# Mutating a nanobody against a RelE/ParE family toxin

The target is a RelE/ParE family toxin from a type II toxin-antitoxin system of Paratractidigestivibacter sp., and the sequence may represent one domain of it. The site is mainly a helical face mixing acidic and hydrophobic residues, bordered by loop and strand.

Target sequence: MAFNVEVSNEFQANYIEASDYLVRCNESGKAVANLAADVEGLMHLLAEFPRMYPVREEESRKAGIELRATAAGRYILCYHVGEWTVHLYALRHQLPDPGAADWAALAGE

Starting nanobody: EVQLVESGGGLVQAGESLRLSCAASGSISDFSFAGWYRQPPGKQREGVAAITSGGNINYAESVKGRFAISKANAKNTVYLQMNSLRPEDTAVYYCKVSRGTDNYWGQGTQVTVSS

Folding the sequences together gives this model.
């Protein structure tokens, strides 16, 4: 039984901001298309396998909510698994050092 | 419009292997998601294996270690290698690919595993 996938307002804002940035910076449109494909593919995958990626213990502790995350190209897609729903919480650009992502912002601060 | 054609199904004995193929009429590198699903007799369709354009792969718990999904972009084909088949694997197997909100399904191929 597939989970529902819900997009939070913060995730949607993150996604729009990333897309707008890539449109301005990528004349071929390839980067925007790649981001869209990566996010869409993960939404389909997480609907079937919501717990395939491990809980991010340190980030979850800092945010006060159980968070899981995976790469979507140069971005980190962060989500929380509810009872029958995957909640897409945030999409952040990956820093050169992936451990430097601002996980406190993922908790909605 | 995208058309998917599954092949490779058939009747086999328990313990044998089959390889399913799903050939797409367009480039599969354009799809964000490809998956295999199955519908056992008298039951709801269930997910079996999935692969994303980013290379993420997962399996239903019941098939882990026995089945392997892969894709060959140059051949526009998604594969499901099914090893150590069991009678409970008997089902119609469907290929699905997705692009945006569009989902494309094959017509299915029958896999029957006898004891």
């Amino acid at each position: 039984m597939a989970f529902n996938v819900e997009v939070s307002n913060e995730f949607q804002a993150n996604y729009i901001e990333a897309s707008d940035y890539l449109v301005r910076c990528n004349e071929s449109g390839k980067a925007v298309a790649n981001l869209a494909a990566d996010v869409e593919g993960l939404m389909h995958l997480l609907a079937e396998f919501p717990r395939m990626y491990p809980v991010r213990e340190e980030e979850s502790r800092k945010a006060g909510i159980e968070l899981r995350a995976t790469a979507a190209g140069r971005y980190i897609l962060c989500y929380h698994v509810g009872e029958w729903t995957v909640h897409l919480y945030a999409l952040r650009h990956q820093l050169p050092d992936p451990g430097a992502a601002d996980w406190a912002a993922l908790a909605g601060e | 419009e995208v058309q998917l054609v599954e092949s490779g199904g058939g009747l086999v004995q328990a313990g044998e292997s089959l390889r399913l193929s799903c050939a797409a009429s367009g480039s599969i590198s354009d799809f964000s998601f490809a998956g295999w699903y199955r519908q056992p007799p008298g039951k709801q369709r269930e997910g079996v294996a999935a692969i994303t354009s980013g290379g993420n792969i997962n399996y239903a718990e019941s098939v882990k270690g026995r089945f392997a999904i892969s894709k060959a972009n140059a051949k526009n084909t998604v594969y499901l290698q099914m090893n150590s088949l069991r009678p409970e694997d008997t089902a119609v197997y469907y290929c699905k690919v997705s692009r945006g909100t569009d989902n494309y399904w094959g017509q299915g191929t029958q896999v029957t595993v006898s004891s």

All structures, and every rise or fall in binding, come from computation and have not been checked by experiment. Mutations are always in the binder, and numbering runs sequentially along each chain rather than by an antibody scheme.

## Asn58Gly

What happens when Asn58 in CDR2 loses its side chain? Predicted affinity is much higher. The asparagine rests against the target's Phe49 and Met52, whereas glycine only grazes these and Leu45. The binder's framework Tyr37 also gains a hydrogen bond to the target's Glu48. Removing a polar group from a hydrophobic patch may let the surfaces settle together. This becomes the running best.

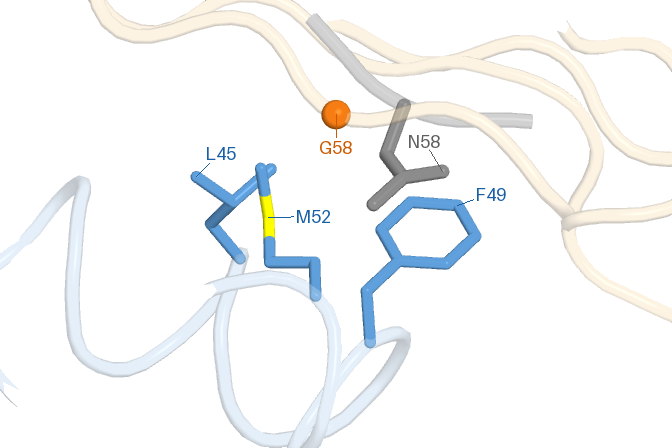
Asn58Gly beside the target's Leu45, Phe49 and Met52, with the old side chain gray, the new one orange and target residues blue. Dashes in these pictures mark polar contacts in a single prediction; the description keeps to bonds found in a majority of the models.

## Ser32Asn/Gly54Arg

How does Ser32Asn/Gly54Arg compare? Predicted affinity is lower, and the pair is dropped. In CDR1, Asn32 keeps serine's hydrogen bond to the target's Glu40 but loses the packing. In CDR2, Arg54 forms a salt bridge with the target's Asp38 and a hydrogen bond to its Asn34. However, the binder's CDR3 loses contacts with the target's His44 and Glu40, which may outweigh those gains.

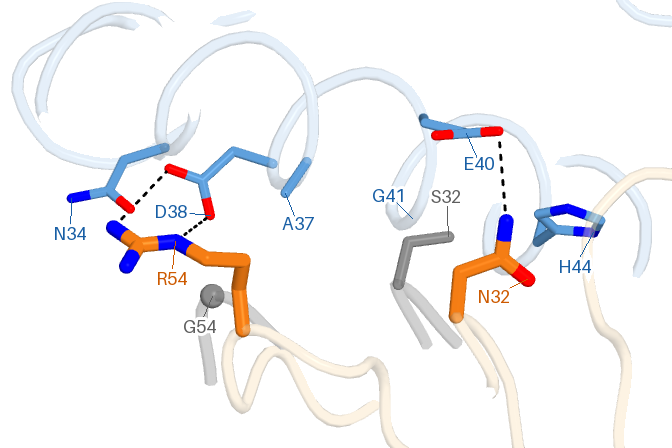
Ser32Asn/Gly54Arg near the target's Asn34, Asp38 and Glu40.

## Phe33Gly/Ser53Ala

What does Phe33Gly/Ser53Ala do? The calculation strongly disfavors it. Phe33 in CDR1 lies against the target's His44 and Leu45, and glycine leaves nothing in its place. Ala53 gives up serine's faint contacts, and the binder's Tyr37 loses its bond to the target's Glu48. The missing ring is the likelier cause, though it is not tested alone.

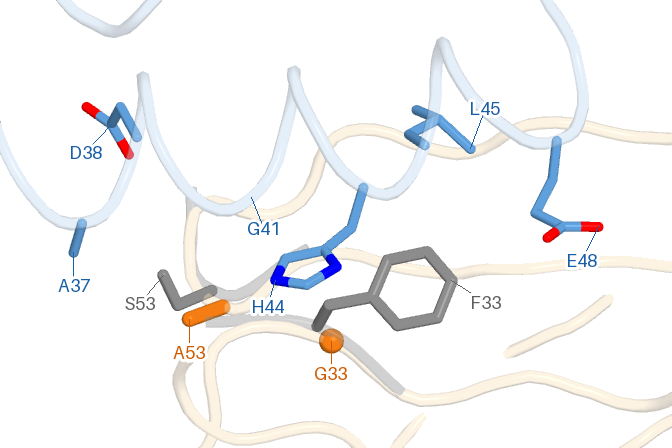
Phe33Gly/Ser53Ala with the target's Ala37, Asp38, His44 and Leu45.

## Gly55Asp

Does an acid at CDR2 position 55 matter? Predicted affinity is essentially unchanged. Neither glycine nor aspartate makes a lasting contact with the target, so the charge presumably sits in solvent. Gly55 stays.

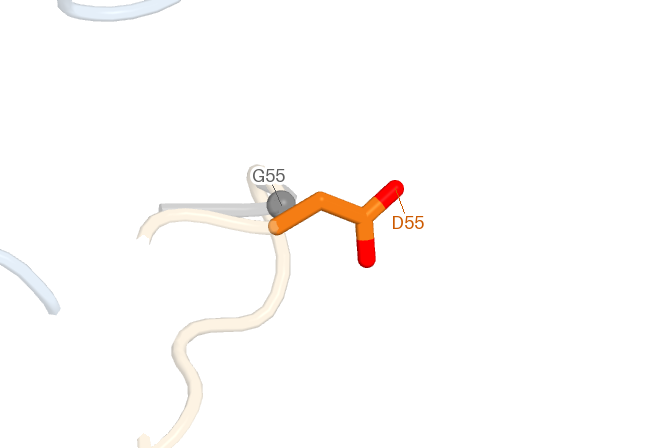
Gly55Asp, with no target residue close enough to draw.

## Ser32Val/Gly100Arg/Asp102Asn

What follows from Ser32Val/Gly100Arg/Asp102Asn? Predicted affinity stays about level, and none is kept. Val32 trades a hydrogen bond to the target's Glu40 for packing on Ala37, Glu40 and Gly41. In CDR3, Arg100 leans on the same glutamate but lacks glycine's backbone bonds to it and to His44, while position 102 remains out of contact. Gains and losses may cancel.

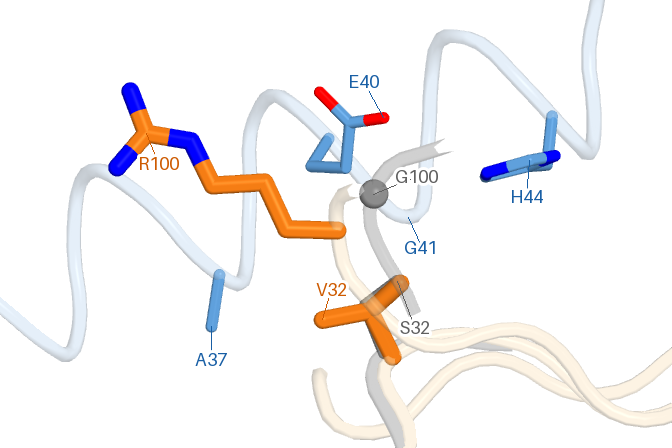
Ser32Val and Gly100Arg near the target's Ala37, Glu40, Gly41 and His44.

## Phe33Ile/Thr52Phe/Arg99Ser

How does Phe33Ile/Thr52Phe/Arg99Ser fare? Predicted affinity is far lower. The variant cannot be placed reliably on the target, so its contacts are unknown. In the running best, Phe33 covers the target's His44 and Leu45, Thr52 fits against Gly41 and Leu45, and Arg99 only brushes Glu40. A large ring at 52 could crowd the helix, but any of the three may contribute.

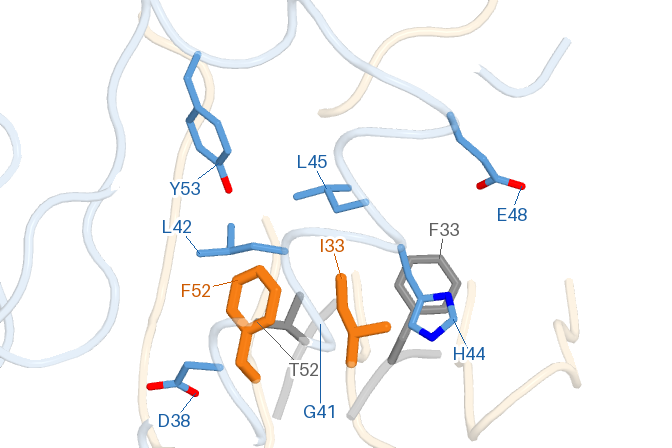
Thr52Phe and Phe33Ile near the target's Gly41, His44 and Leu45.

## Ser32Val/Ala34Met

What about Ser32Val/Ala34Met in CDR1? The calculation favors it, making it the running best. Valine again replaces serine's hydrogen bond with packing on the target's Ala37, Glu40 and Gly41, a shallow surface suited to a compact nonpolar group. Position 34 has no stable target contact before or after, though methionine might support the loop from within. The credit cannot be divided.

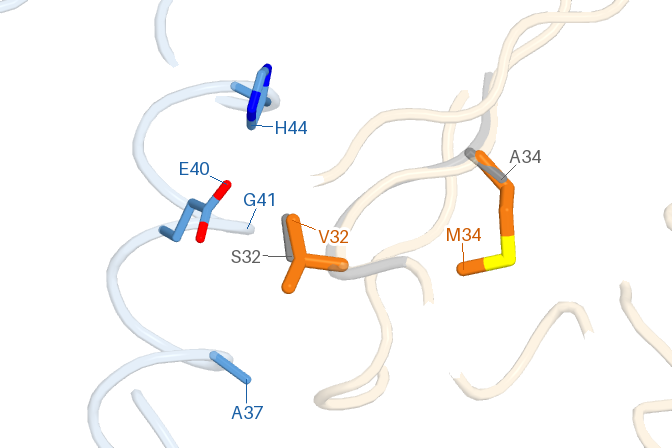
Ser32Val/Ala34Met beside the target's Ala37, Glu40 and Gly41.

## Thr52Leu/Gly58Ile/Tyr59Leu

Where does Thr52Leu/Gly58Ile/Tyr59Leu lead? It is heavily disfavored by the calculation, and no dependable binding arrangement emerges. Beforehand, Thr52 sits against the target's Gly41 and Leu45, while Gly58 and Tyr59 skim its Phe49. Extra bulk at 52 and 58 may obstruct this close approach.

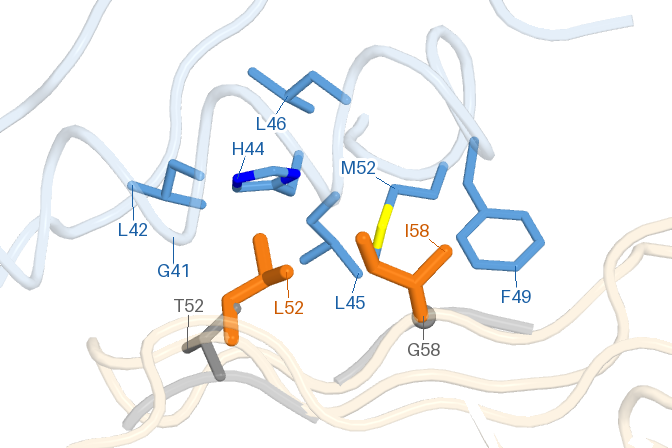
Gly58Ile and Thr52Leu near the target's Gly41, Leu45 and Phe49, with the variant laid onto the earlier design's pose.

## Gly58Met

What does methionine alone do at position 58? Predicted affinity falls sharply. Met58 packs against the target's Leu42 and Leu45, where glycine only skims Leu45, Phe49 and Met52. The binder's Lys96 gains a salt bridge to the target's Glu48 and Gly100 a backbone bond to His44, but Tyr37 loses its bond to Glu48. Since asparagine also trails glycine, this position probably needs space, whatever the side chain's polarity. Gly58 stays.

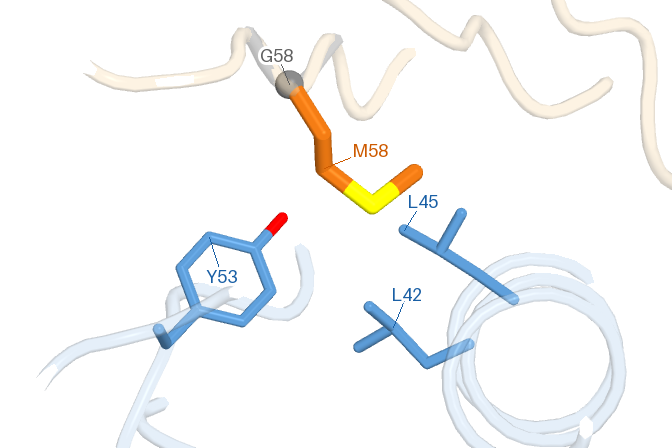
Gly58Met with the target's Leu42, Leu45 and Tyr53, with the old binder laid onto the new pose.

## Val32Thr/Phe33Leu/Gly100Arg

How is Val32Thr/Phe33Leu/Gly100Arg judged? Predicted affinity is much lower. Thr32 loses valine's contact with the target's Gly41, and the binder's Thr52 comes away from Leu45. Leu33 still reaches the target's His44 and Leu45 and adds Gly41, while Arg100 bonds through its backbone to His44 as well as Glu40. These modest shifts do not readily explain so large a drop.

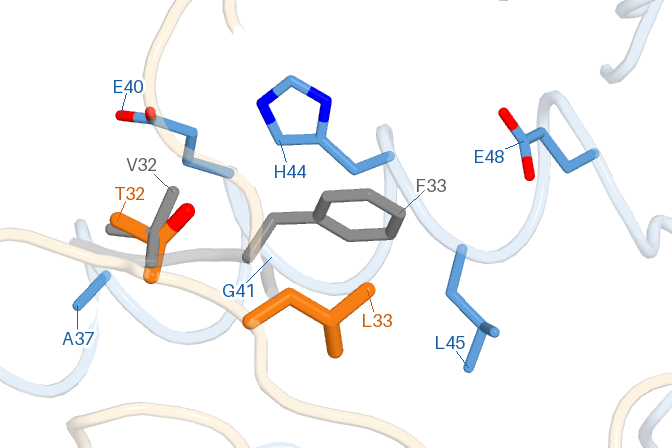
Val32Thr and Phe33Leu near the target's Glu40, Gly41, His44 and Leu45.

## Ile57Ser/Tyr59Gly

What is the effect of shrinking two CDR2 residues with Ile57Ser/Tyr59Gly? The calculation shows no real preference. Before and after, position 57 only brushes the target's Leu45, Met52 and Tyr53, and position 59 its Phe49. Neither side chain seems to carry much load, and the running best stands.

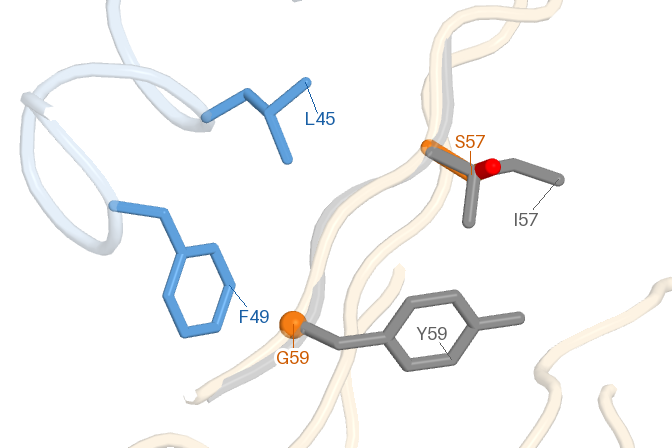
Ile57Ser/Tyr59Gly near the target's Leu45 and Phe49.

## Phe33Asp/Ile57Thr/Ser98Thr

What comes of Phe33Asp/Ile57Thr/Ser98Thr? Predicted affinity drops steeply, and the modelled complex is too uncertain to read. Ile57 and Ser98 have only marginal contacts to lose, whereas Phe33 covers the target's His44 and Leu45. A charged aspartate plausibly suits that spot poorly, especially on an already acidic helix.

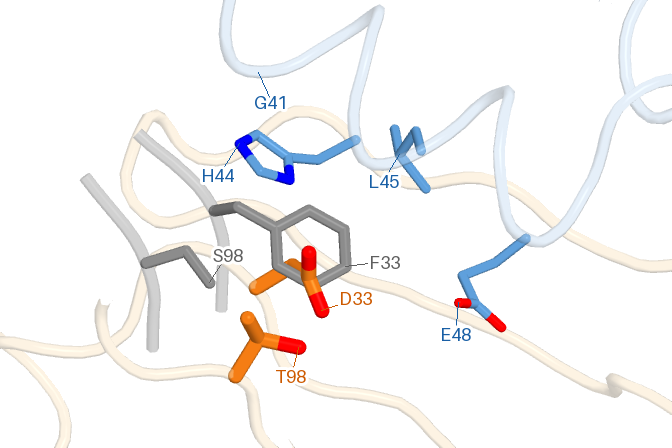
Phe33Asp and Ser98Thr near the target's His44, Leu45 and Glu48.

## Val32Asn/Ala50Met

How does the design respond to Val32Asn/Ala50Met? The calculation comes down strongly against it. Asn32 hydrogen-bonds to the target's Glu40 but retains packing only on Ala37. Met50 in CDR2 presses on the target's Leu45, Glu48 and Phe49, where alanine has little contact, and the binder's Ala60 reaches Phe49. Yet the binder's Phe33 loses Leu45 and its Gly100 loses Glu40, suggesting that the added bulk displaces existing contacts.

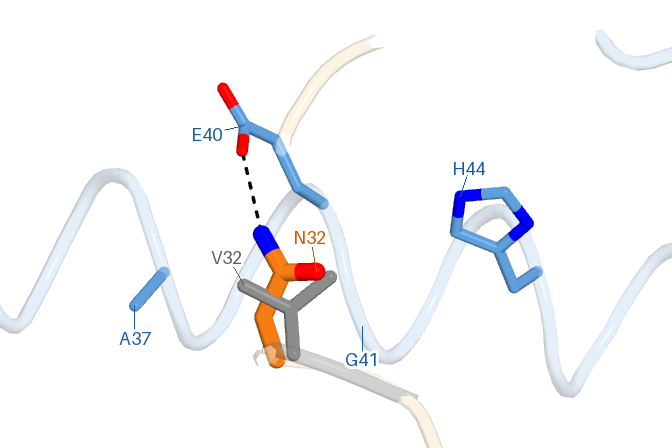
Val32Asn beside the target's Ala37, Glu40 and Gly41.

## Asn56Ser/Ile57Thr

What does Asn56Ser/Ile57Thr change? Predicted affinity is lower. Asn56 in CDR2 packs on the target's Leu42 and hydrogen-bonds to its Tyr53 and the backbone of Ala71. Serine keeps only glancing contacts, probably because it is too short. Position 57 stays peripheral, and the pair is discarded.

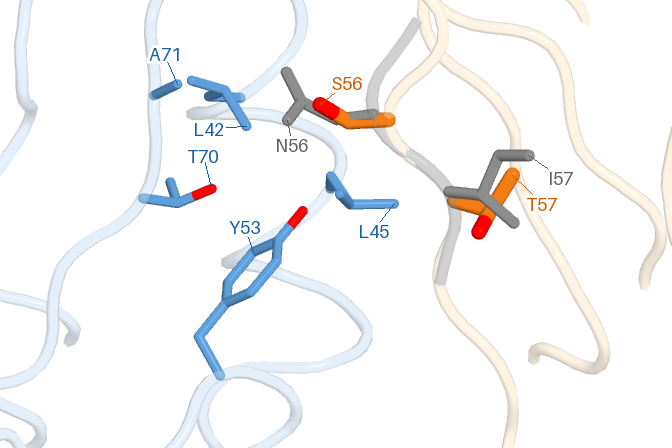
Asn56Ser/Ile57Thr near the target's Leu42, Tyr53 and Ala71.

## Asn56Lys/Ser98Ala/Asn103Ile

How does Asn56Lys/Ser98Ala/Asn103Ile turn out? Predicted affinity is higher, and all three join the running best. Lys56 gives up asparagine's hydrogen bonds but packs on the target's Leu42 and Ala71, as its long hydrocarbon stem allows. In CDR3, Ala98 sits against the target's His44, which serine only grazes, while Ile103 loses a faint contact there. Better nonpolar packing is a plausible reason, but no mutation is isolated.

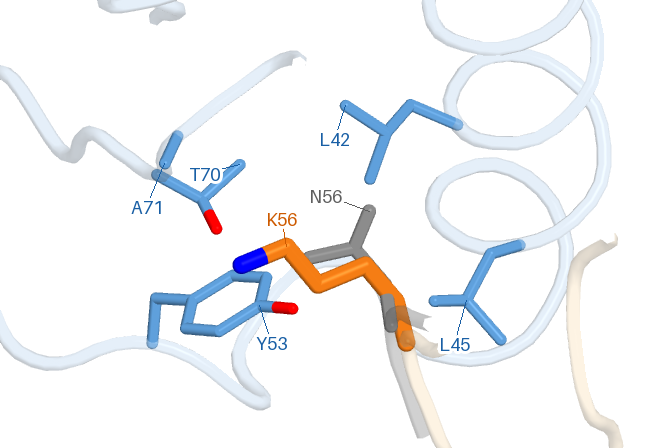
Asn56Lys with the target's Leu42, Tyr53 and Ala71.

## Phe33Leu/Ser53Asn

What does the calculation make of Phe33Leu/Ser53Asn? It disfavors the pair by a wide margin. Leu33 meets the target's His44 and Leu45 as phenylalanine does, and position 53 still just brushes Ala37. The binder's Lys56 gains contact with the target's Tyr53, but Gly100 loses its bond to Glu40. Leucine may be a poor substitute for a flat ring, although Asn53 could share the blame.

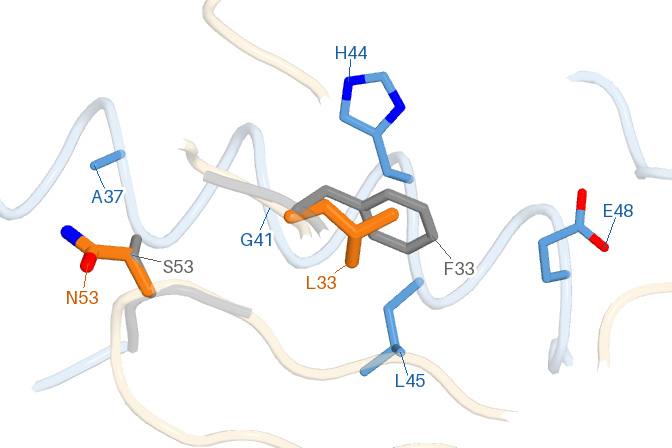
Phe33Leu/Ser53Asn near the target's Ala37, His44 and Leu45.

## Gly100Ala

Does a methyl group at CDR3 position 100 make a difference? Predicted affinity hardly moves. The hydrogen bond to the target's Glu40 comes from the binder's backbone, and alanine preserves it. Gly100 stays.

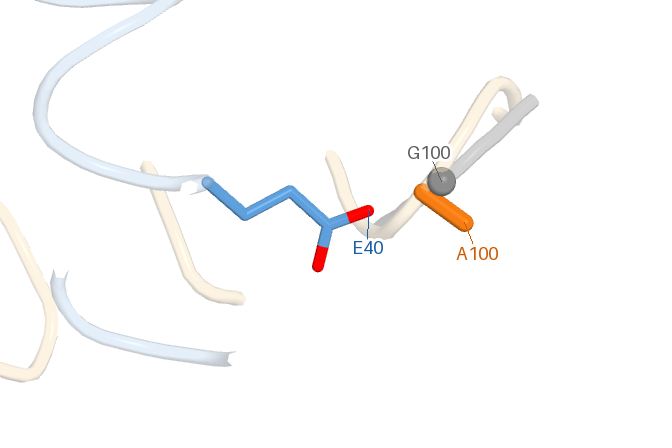
Gly100Ala beside the target's Glu40.

## Arg99Asn

What happens when Arg99Asn removes a positive charge from CDR3? The calculation rates the two designs about equally. Both residues have only slight contact with the target's Glu40, so the charge appears to add little. Arg99 is retained.

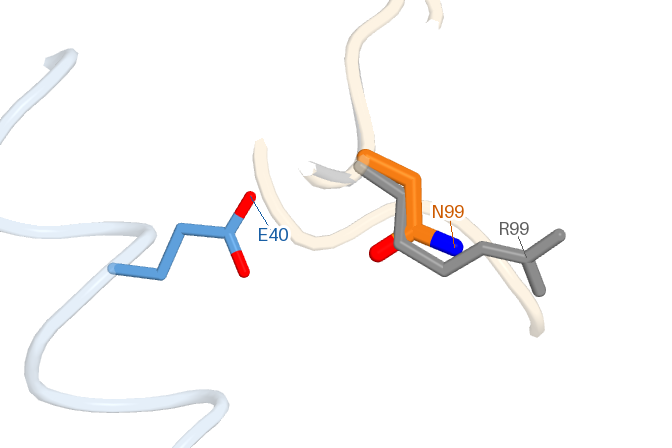
Arg99Asn near the target's Glu40.

## The resulting design

The overall best carries Ser32Val/Ala34Met/Asn56Lys/Asn58Gly/Ser98Ala/Asn103Ile. Its predicted affinity is far higher than the start's, and its interface is modelled with confidence.

Final nanobody: EVQLVESGGGLVQAGESLRLSCAASGSISDFVFMGWYRQPPGKQREGVAAITSGGKIGYAESVKGRFAISKANAKNTVYLQMNSLRPEDTAVYYCKVARGTDIYWGQGTQVTVSS

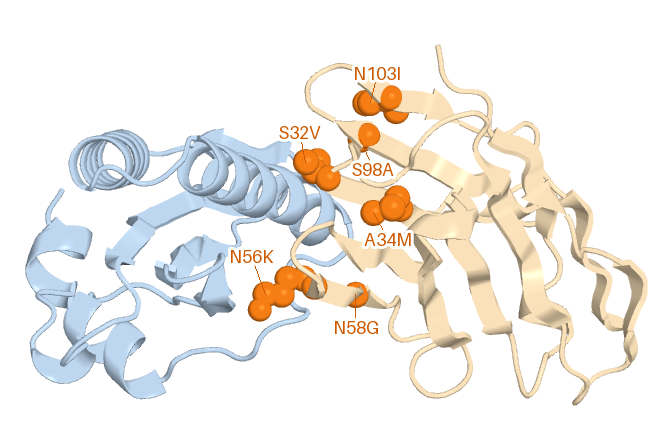
The final complex, with the target pale blue, the binder pale orange and side chains that differ from the start as orange spheres.

## What this target wants

The predictions favor a close fit along the target's helix. The binder's compact Val32 covers the target's Ala37, Glu40 and Gly41, aromatic Phe33 covers His44 and Leu45, and small Thr52 meets Gly41 and Leu45. The binder's long Lys56 reaches Leu42 and Ala71, and little Ala98 touches His44. Hydrogen bonds from the binder's Tyr37 and Gly100 backbone engage the target's Glu48 and Glu40.

The clearest preference is for glycine at binder position 58, while 55, 57, 59 and 99 appear tolerant. The predictions argue against replacing Phe33, enlarging 50 or 52, putting asparagine at 32 or shortening 56, though each was tried only alongside other mutations. They also discourage adding salt bridges or bulk at the expense of existing contacts.